Mutating a minibinder against an HTH arsR-type domain-containing protein

The target is an HTH arsR-type domain-containing protein.

Target sequence: MIENIIDSKVKMKIAKVFVRDGGDMHVSEVARVAKISKSRASECLREMADKGLLESRVVGRNTVYSLSSTSLSRNVMAALKQDENLLDEISKAFVNEIKKLKSKPVSVALFGSASEELKIGSDVDFFVVGGWKEKFYEVAAGLTQKLGVRISVLVMGKDELIRKTREGEEFVINILANHNLLYGKKLEELIW

Starting binder sequence: QEPDLDEFLRIAERLARAVENEAQFEEIVEAIVSRFAKKAGLSSADVEYLARRLEKLFEAKFR

Here is the predicted structure of the unmutated complex.
Amino acid sequence: MIENIIDSKVKMKIAKVFVRDGGDMHVSEVARVAKISKSRASECLREMADKGLLESRVVGRNTVYSLSSTSLSRNVMAALKQDENLLDEISKAFVNEIKKLKSKPVSVALFGSASEELKIGSDVDFFVVGGWKEKFYEVAAGLTQKLGVRISVLVMGKDELIRKTREGEEFVINILANHNLLYGKKLEELIW
Amino acid sequence: QEPDLDEFLRIAERLARAVENEAQFEEIVEAIVSRFAKKAGLSSADVEYLARRLEKLFEAKFR
């Protein structure tokens, strides 16, 4: 059902925009927020409206799109919001378990594809600065078993983080540039 | 060892180029400029130079 309506990565990006913002949006706004071309956004919005997920109205010279008020739209948006809530639940559970440990990390951040959206089969990737990595792995394994989602942890010391940042290691640079901080100090403050 | 101005700019530029989200870019820029000014004790002219370099990267990337 959902995959018949949201049958591309681009349409998923657009759907997430409406889950988060909820209001009326014209093509240019959708394109900007979803970081896609206006022609691609226009095509996708039209198709999503044709399938009943969105509705369109003409306001002046612009076409404006919003979530339709149908059961279909409500069910699809509820499912997408459930994925957002599940990621939040997993993140909170991880942080809560880590806070029980004797040796706490300096920082915990969510990175990778799950920091943008949670997908079936995707790992939930946590980046942890400092602390006792074997305990963090145990926490991740326990939560993976309990929640049925693959949880991966990358642990790095502060000195290693600084060194790899100075070396320009692409993997580390990408984490620093694209993450959601969950606990502790901002990663941008640790790299100097 | 603290990075010199050139190393600092290279790190800042790598981060700025890797950022996918405009709001995240603003957070990184703020953190870098604040850190640079605080840590190195540099002149206001040096801080302004860094800020201008990062603004140019922003415009190139998001304009």

All structures and outcomes described here are predictions from a structural model and have not been verified by experiment.

1. E20D is predicted to be detrimental to binding. The binder's E20 sits in the loop between helices 1 and 2, where it lies against the target's N178 and hydrogen-bonds to it through the backbone, while holding a negative charge near the target's E116. Aspartate keeps the hydrogen bond and the unfavorable charge but gives up the packing. The binder's Q24 gains a hydrogen bond to the backbone of target A177, which seems not to compensate.

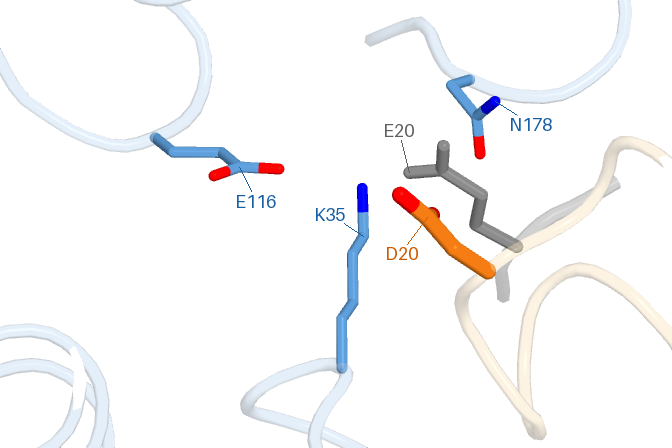
E20D beside target K35, E116 and N178, with the old side chain in gray, the new one in orange and target residues in blue. In every panel, a dashed line is a polar contact in that particular model; the text counts only contacts that most of the models share.

2. After E2R/E20D, the binder is expected to lose affinity relative to the current lead, still the starting design. Position 2, near the N-terminus, only grazes the target's R166 as either residue. This time D20 does rest against N178, so lost packing is not a general explanation for the aspartate variants. Both leave an acid near E116, but so does the lead, and the contacts don't settle the cause.

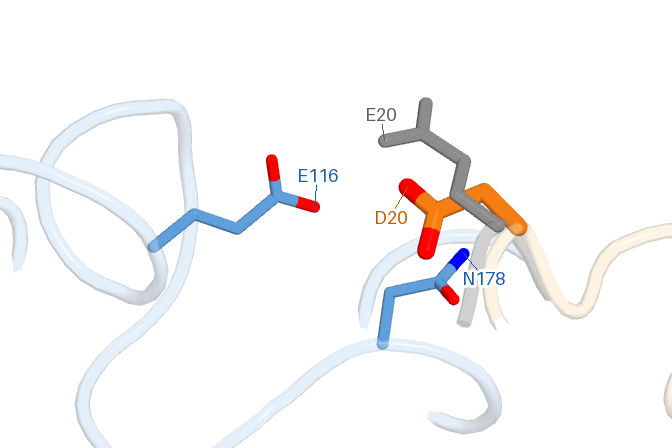
E20D near target E116 and N178, with the old binder superimposed on the new pose.

3. In this model, A31N/I32M appears to leave the binder better at binding the target. Both positions are on helix 2. Where A31 simply touches the target's E188, the asparagine amide hydrogen-bonds to it and also reaches K186. The longer, flexible M32 keeps the isoleucine's contact with target W192 and extends to E188. Binder I11, L15 and R35 also pick up target T165, A177 and E189, respectively. Either mutation could be responsible, and the pair goes forward in the new lead.

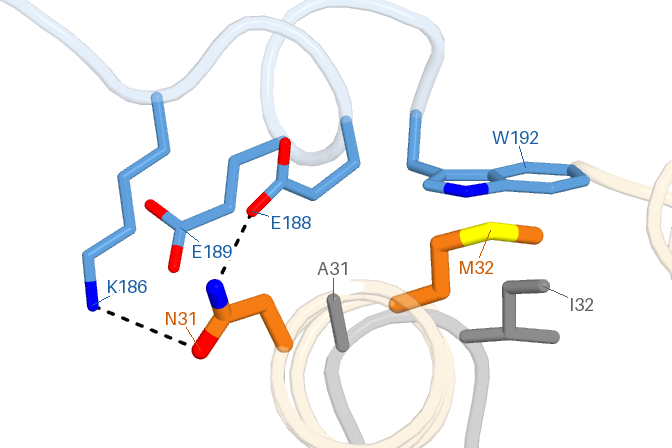
A31N/I32M with target K186, E188, E189 and W192.

4. A18L is predicted to be roughly neutral for binding. At the end of helix 1, A18 touches the target's N174 and makes a backbone hydrogen bond to N178. Leucine preserves both and adds contact with target E170 and I173. There is evidently room for a larger side chain, but the extra surface brings no clear return, and the lead keeps alanine.

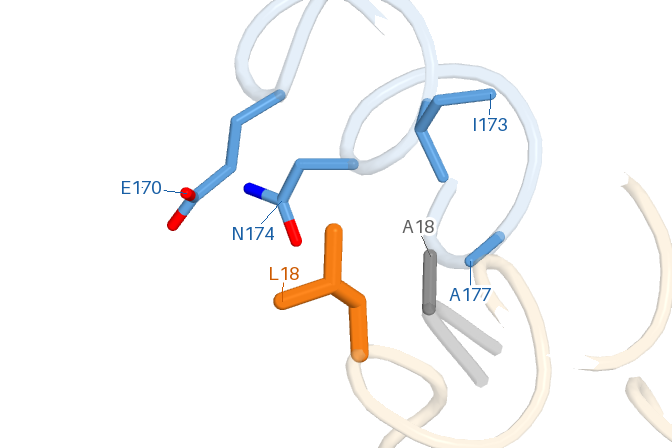
A18L among target E170, I173, N174 and A177.

5. After V19A/Q24S, the binder should show a large loss in predicted affinity. V19, in the loop, rests on the target's A177, and Q24, on helix 2, hydrogen-bonds to the backbone of target H179. Alanine only brushes A177 and N178, while serine loses the hydrogen bond and scarcely reaches A177. Shortening both side chains probably loosens the hold on this stretch of the target, though this round cannot divide the cost between them.

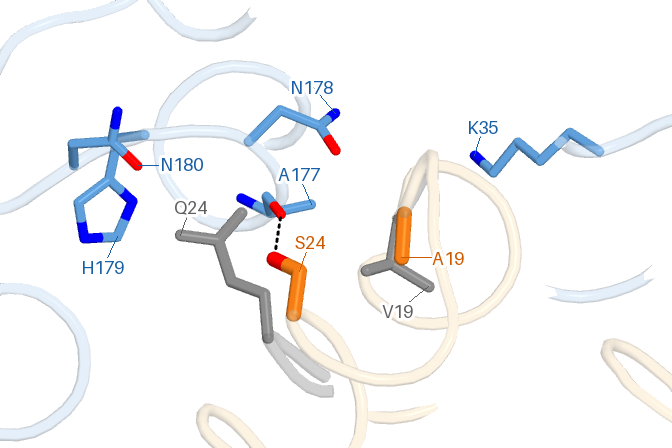
V19A/Q24S with target K35, A177, N178, H179 and N180.

6. I11H/N21D appears, in the model, to leave the binder worse at binding. I11 on helix 1 nestles against the target's T165, R166 and W192. Histidine keeps W192 but trades the other two for packing and a hydrogen bond with E188, while the binder's N31 loses its hold on E188 and F36 loses W192. In the loop, N21 has only a glancing contact with target N178, whereas D21 forms a salt bridge with target K13, and the binder's E20 forms another with target K9. The new polar contacts may not repay the disturbed packing, but neither mutation is tested alone.

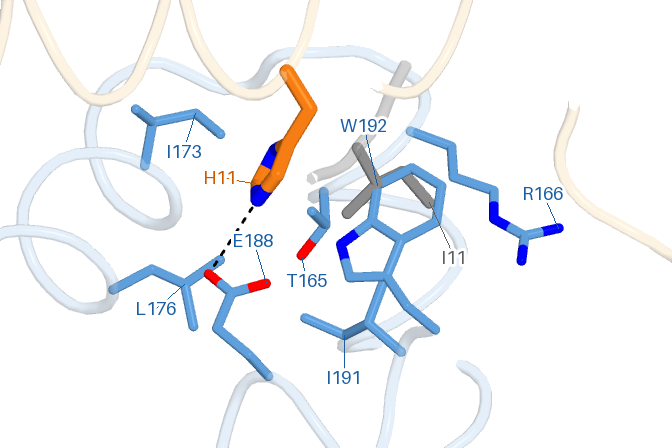
I11H surrounded by target T165, R166, I173, L176, E188, I191 and W192.

7. For binding to the target, R14L is computed to be neutral. R14 on helix 1 lies across the target's G168 and I173. Leucine retains only I173, and the binder's R10 gains a hydrogen bond to the backbone of target R166. Nonpolar contact with I173 may be most of what the arginine offers. It stays in the lead.

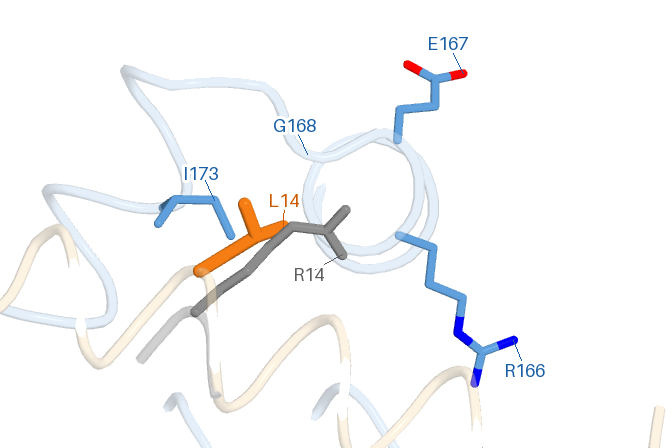
R14L near target R166, E167, G168 and I173.

8. With V19I/R35K, modelled affinity falls below that of the current lead. Both mutations are conservative: I19 still sits on the target's A177, and the binder's K35, on helix 2, still lies against target E189 and W192. Isoleucine might fit the loop less well, or lysine might cover the tryptophan ring less effectively than a flat guanidinium group, but the unchanged partners offer no explanation.

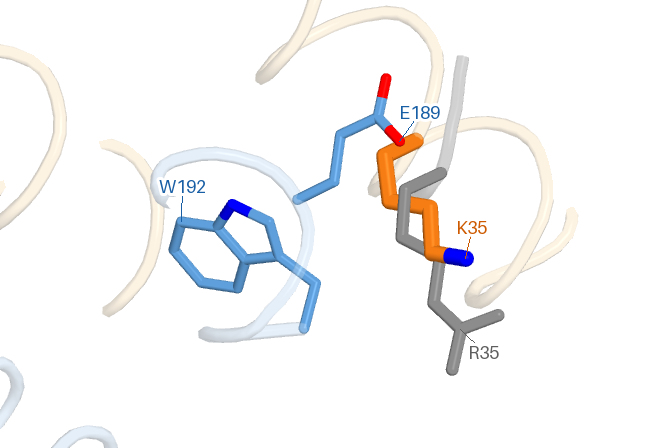
The binder's R35K beside target E189 and W192.

9. In this model, V29T appears to make the design a better binder. Position 29 is on helix 2 and has no persistent contact with the target as either valine or threonine. The swap replaces a methyl group with a hydroxyl and keeps nearly the same shape. Any benefit is presumably indirect, since the contacts don't account for it. T29 joins N31 and M32 in the current lead.

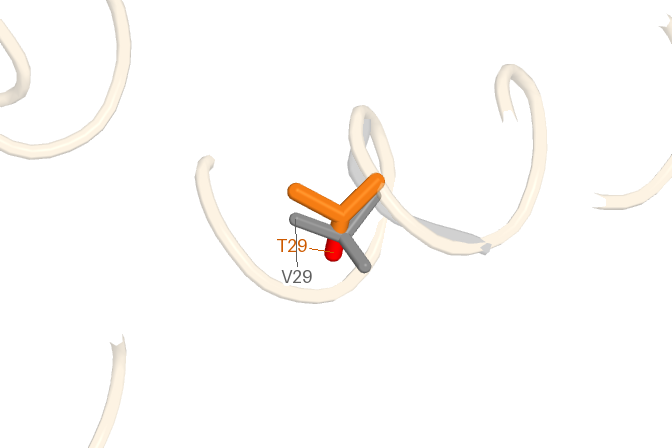
V29T, with the old binder superimposed on the new pose and no target residue near enough to draw.

10. F8L/E20F is predicted to be strongly detrimental. On helix 1, L8 still touches the target's W192, though without the aromatic ring of F8. F20 removes the charge conflict, lies against target E116 and N178, and keeps the backbone hydrogen bond. Elsewhere the interface shifts: binder Q1 and P3 engage target R166 and L15 reaches I173, while E7 stops packing against R166, I11 loses T165 and M32 loses E188. Poorer coverage of W192 and a greasy ring in a polar site are both plausible causes, and they cannot be separated here.

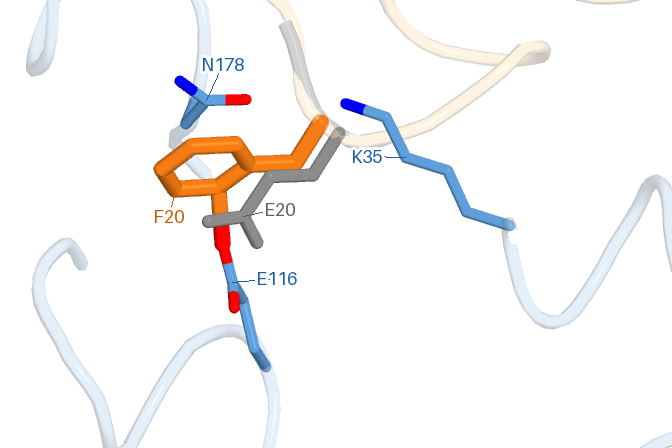
E20F near target K35, E116 and N178, with the old binder superimposed on the new pose.

11. After R63H, the binder is expected to match the current lead in affinity. This is the C-terminal residue, and neither side chain makes lasting contact with the target, so indifference is unsurprising. The mutation is not carried forward.

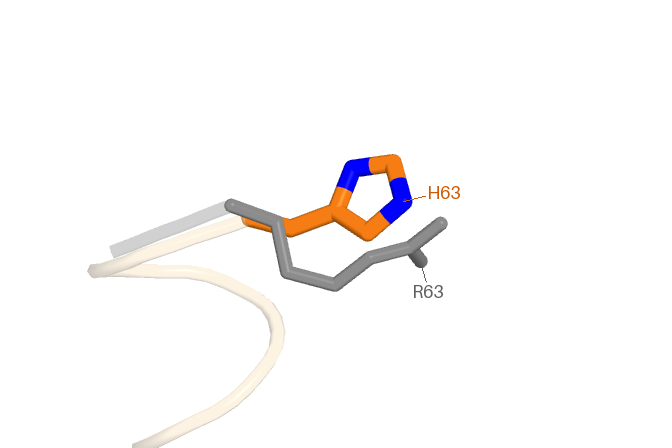
R63H, with no target residue close enough to be shown.

12. M32S/R35N appears to leave the modelled binder much worse at binding. Two long helix 2 side chains beside the target's W192 become short and polar. S32 touches and hydrogen-bonds to W192 but no longer reaches E188, while N35 still contacts E189 and W192. The binder's N31 loses its hydrogen bond to E188, and E7 loses both its packing and its salt bridge with target R166. New hydrogen bonds from binder R14 and K39 to the backbone of target G168 and W192 do not rescue the design. The likely lesson is that the tryptophan needs broad side-chain coverage.

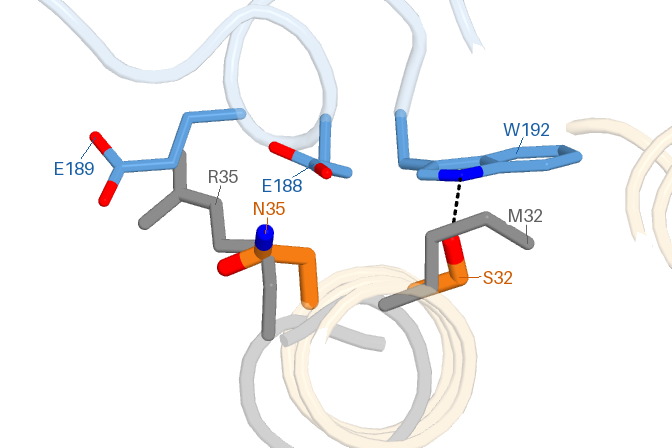
M32S/R35N with target E188, E189 and W192.

13. V19A on its own is predicted to be detrimental. As in round 5, alanine gives up the valine's seat on target A177 and merely skims A177 and N178. Binder A18, I28 and R35 lose target N174, E188 and E189, respectively, and R35 ends up near the like-charged target K186, although binder L15 and F36 gain contact with I173 and E188. Valine seems to help position the surrounding interface. The loss is smaller than in round 5, hinting that Q24 also matters, though the lead has changed in between.

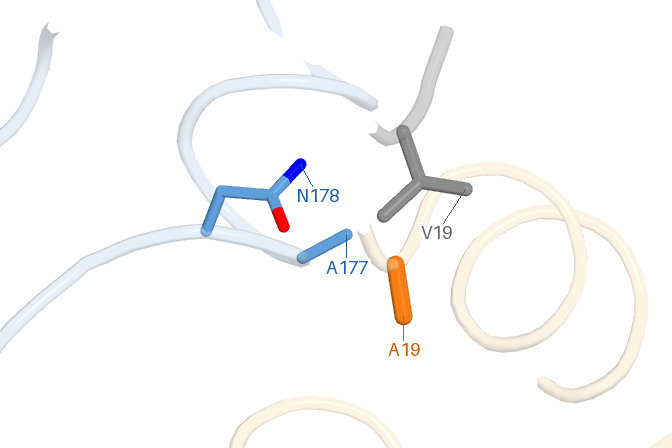
V19A next to target A177 and N178.

14. R14L, now tried with T29 present, again gives predicted affinity on a par with the current lead. As before, leucine holds target I173 and lets go of G168, and the binder's R10 hydrogen-bonds to the backbone of target R166. The charge at position 14 looks dispensable, but removing it gains nothing, so R14 remains.

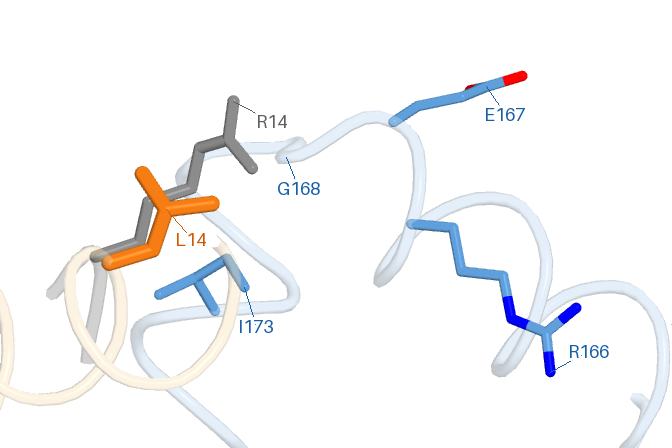
R14L with target R166, E167, G168 and I173.

15. In this model, M32Y appears to leave the binder far worse at binding. Methionine spans the target's E188 and W192, whereas tyrosine keeps W192 but exchanges E188 for I191. A rigid ring probably cannot settle where the flexible chain does. Read alongside round 12, this suggests that the site selects for shape and that bulk alone is not enough.

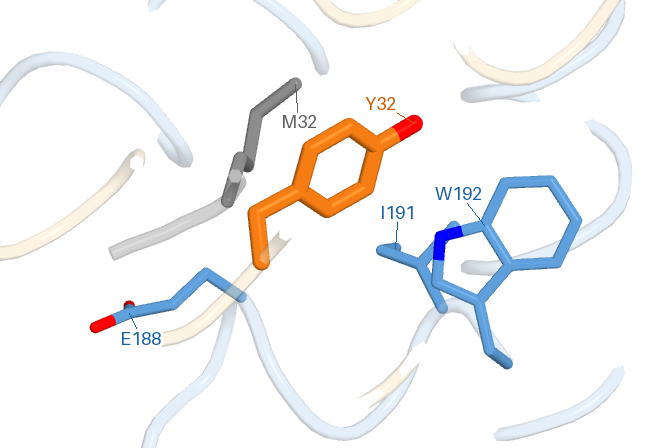
M32Y beside target E188, I191 and W192.

16. M32P is computed to be severely detrimental. The model cannot place this variant on the target with confidence, so there are no reliable contacts to set against methionine's with E188 and W192. Proline lacks the amide hydrogen needed within a helix, and it probably distorts helix 2 as well as removing the long side chain.

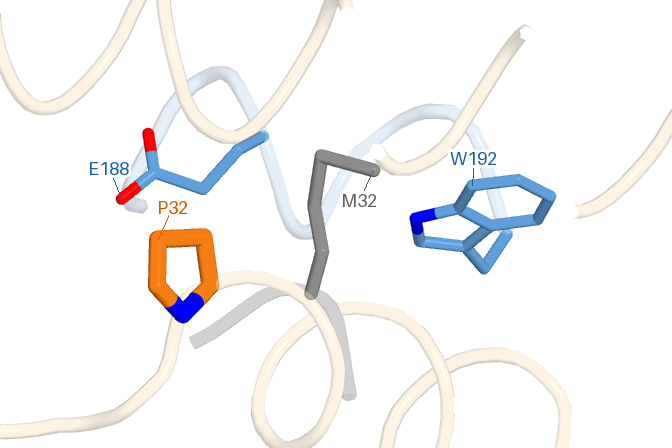
M32P superimposed on the earlier design's pose, near target E188 and W192.

17. After E20K, the binder shows a predicted gain in affinity over the current lead. Lysine keeps the packing and backbone hydrogen bond with target N178, and it now lies against target E116 and forms a salt bridge with it. The binder's I11 loses contact with target R166, apparently a tolerable cost. Turning repulsion into attraction is the likely reason for the gain, consistent with the lack of improvement in the aspartate and phenylalanine variants. K20 is kept.

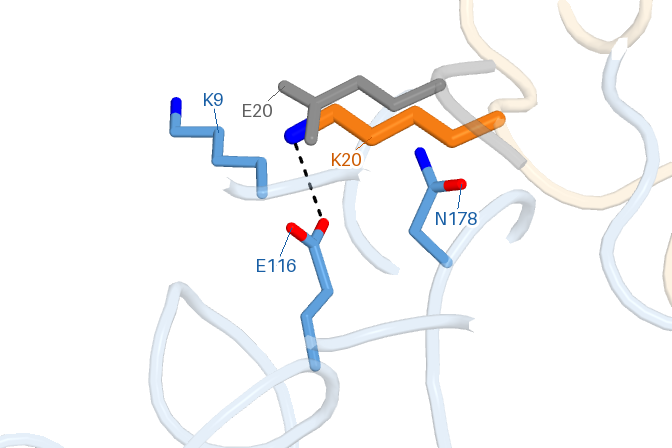
E20K with target K9, E116 and N178.

The best design overall carries E20K/V29T/A31N/I32M. It is predicted to bind far better than the starting design, and its interface is modelled with confidence.

Final binder sequence: QEPDLDEFLRIAERLARAVKNEAQFEEITENMVSRFAKKAGLSSADVEYLARRLEKLFEAKFR

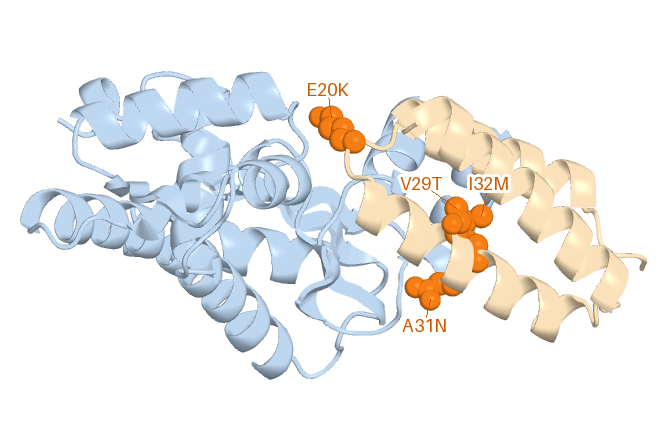
The final complex, with the target in pale blue, the binder in pale orange and the side chains that differ from the start as orange spheres.

The predictions favor a binder that covers the target's W192 with substantial side chains, here F8, I11, M32, R35 and F36, while K39 hydrogen-bonds to its backbone. Position 32 does best with a flexible, nonpolar side chain that also reaches target E188, alongside an N31 that hydrogen-bonds to that glutamate. Around target A177, they favor nonpolar contact from binder L15, V19 and I28, with valine the best residue tried at 19. Binder positions 18 and 20 make backbone hydrogen bonds to target N178, and Q24 is long enough to reach the backbone of target H179.

The favored charges complement the target: lysine at 20 faces E116, and the binder's E7 pairs with R166. Threonine is preferred at 29 for reasons the interface does not reveal, while positions 14, 18 and 63 tolerate the mutations tried. The predictions argue against an acid at 20, alanine at 19, and tyrosine or proline at 32. On the less direct evidence of paired mutations, they also discourage shortening Q24 or putting smaller or more polar residues around the target's W192.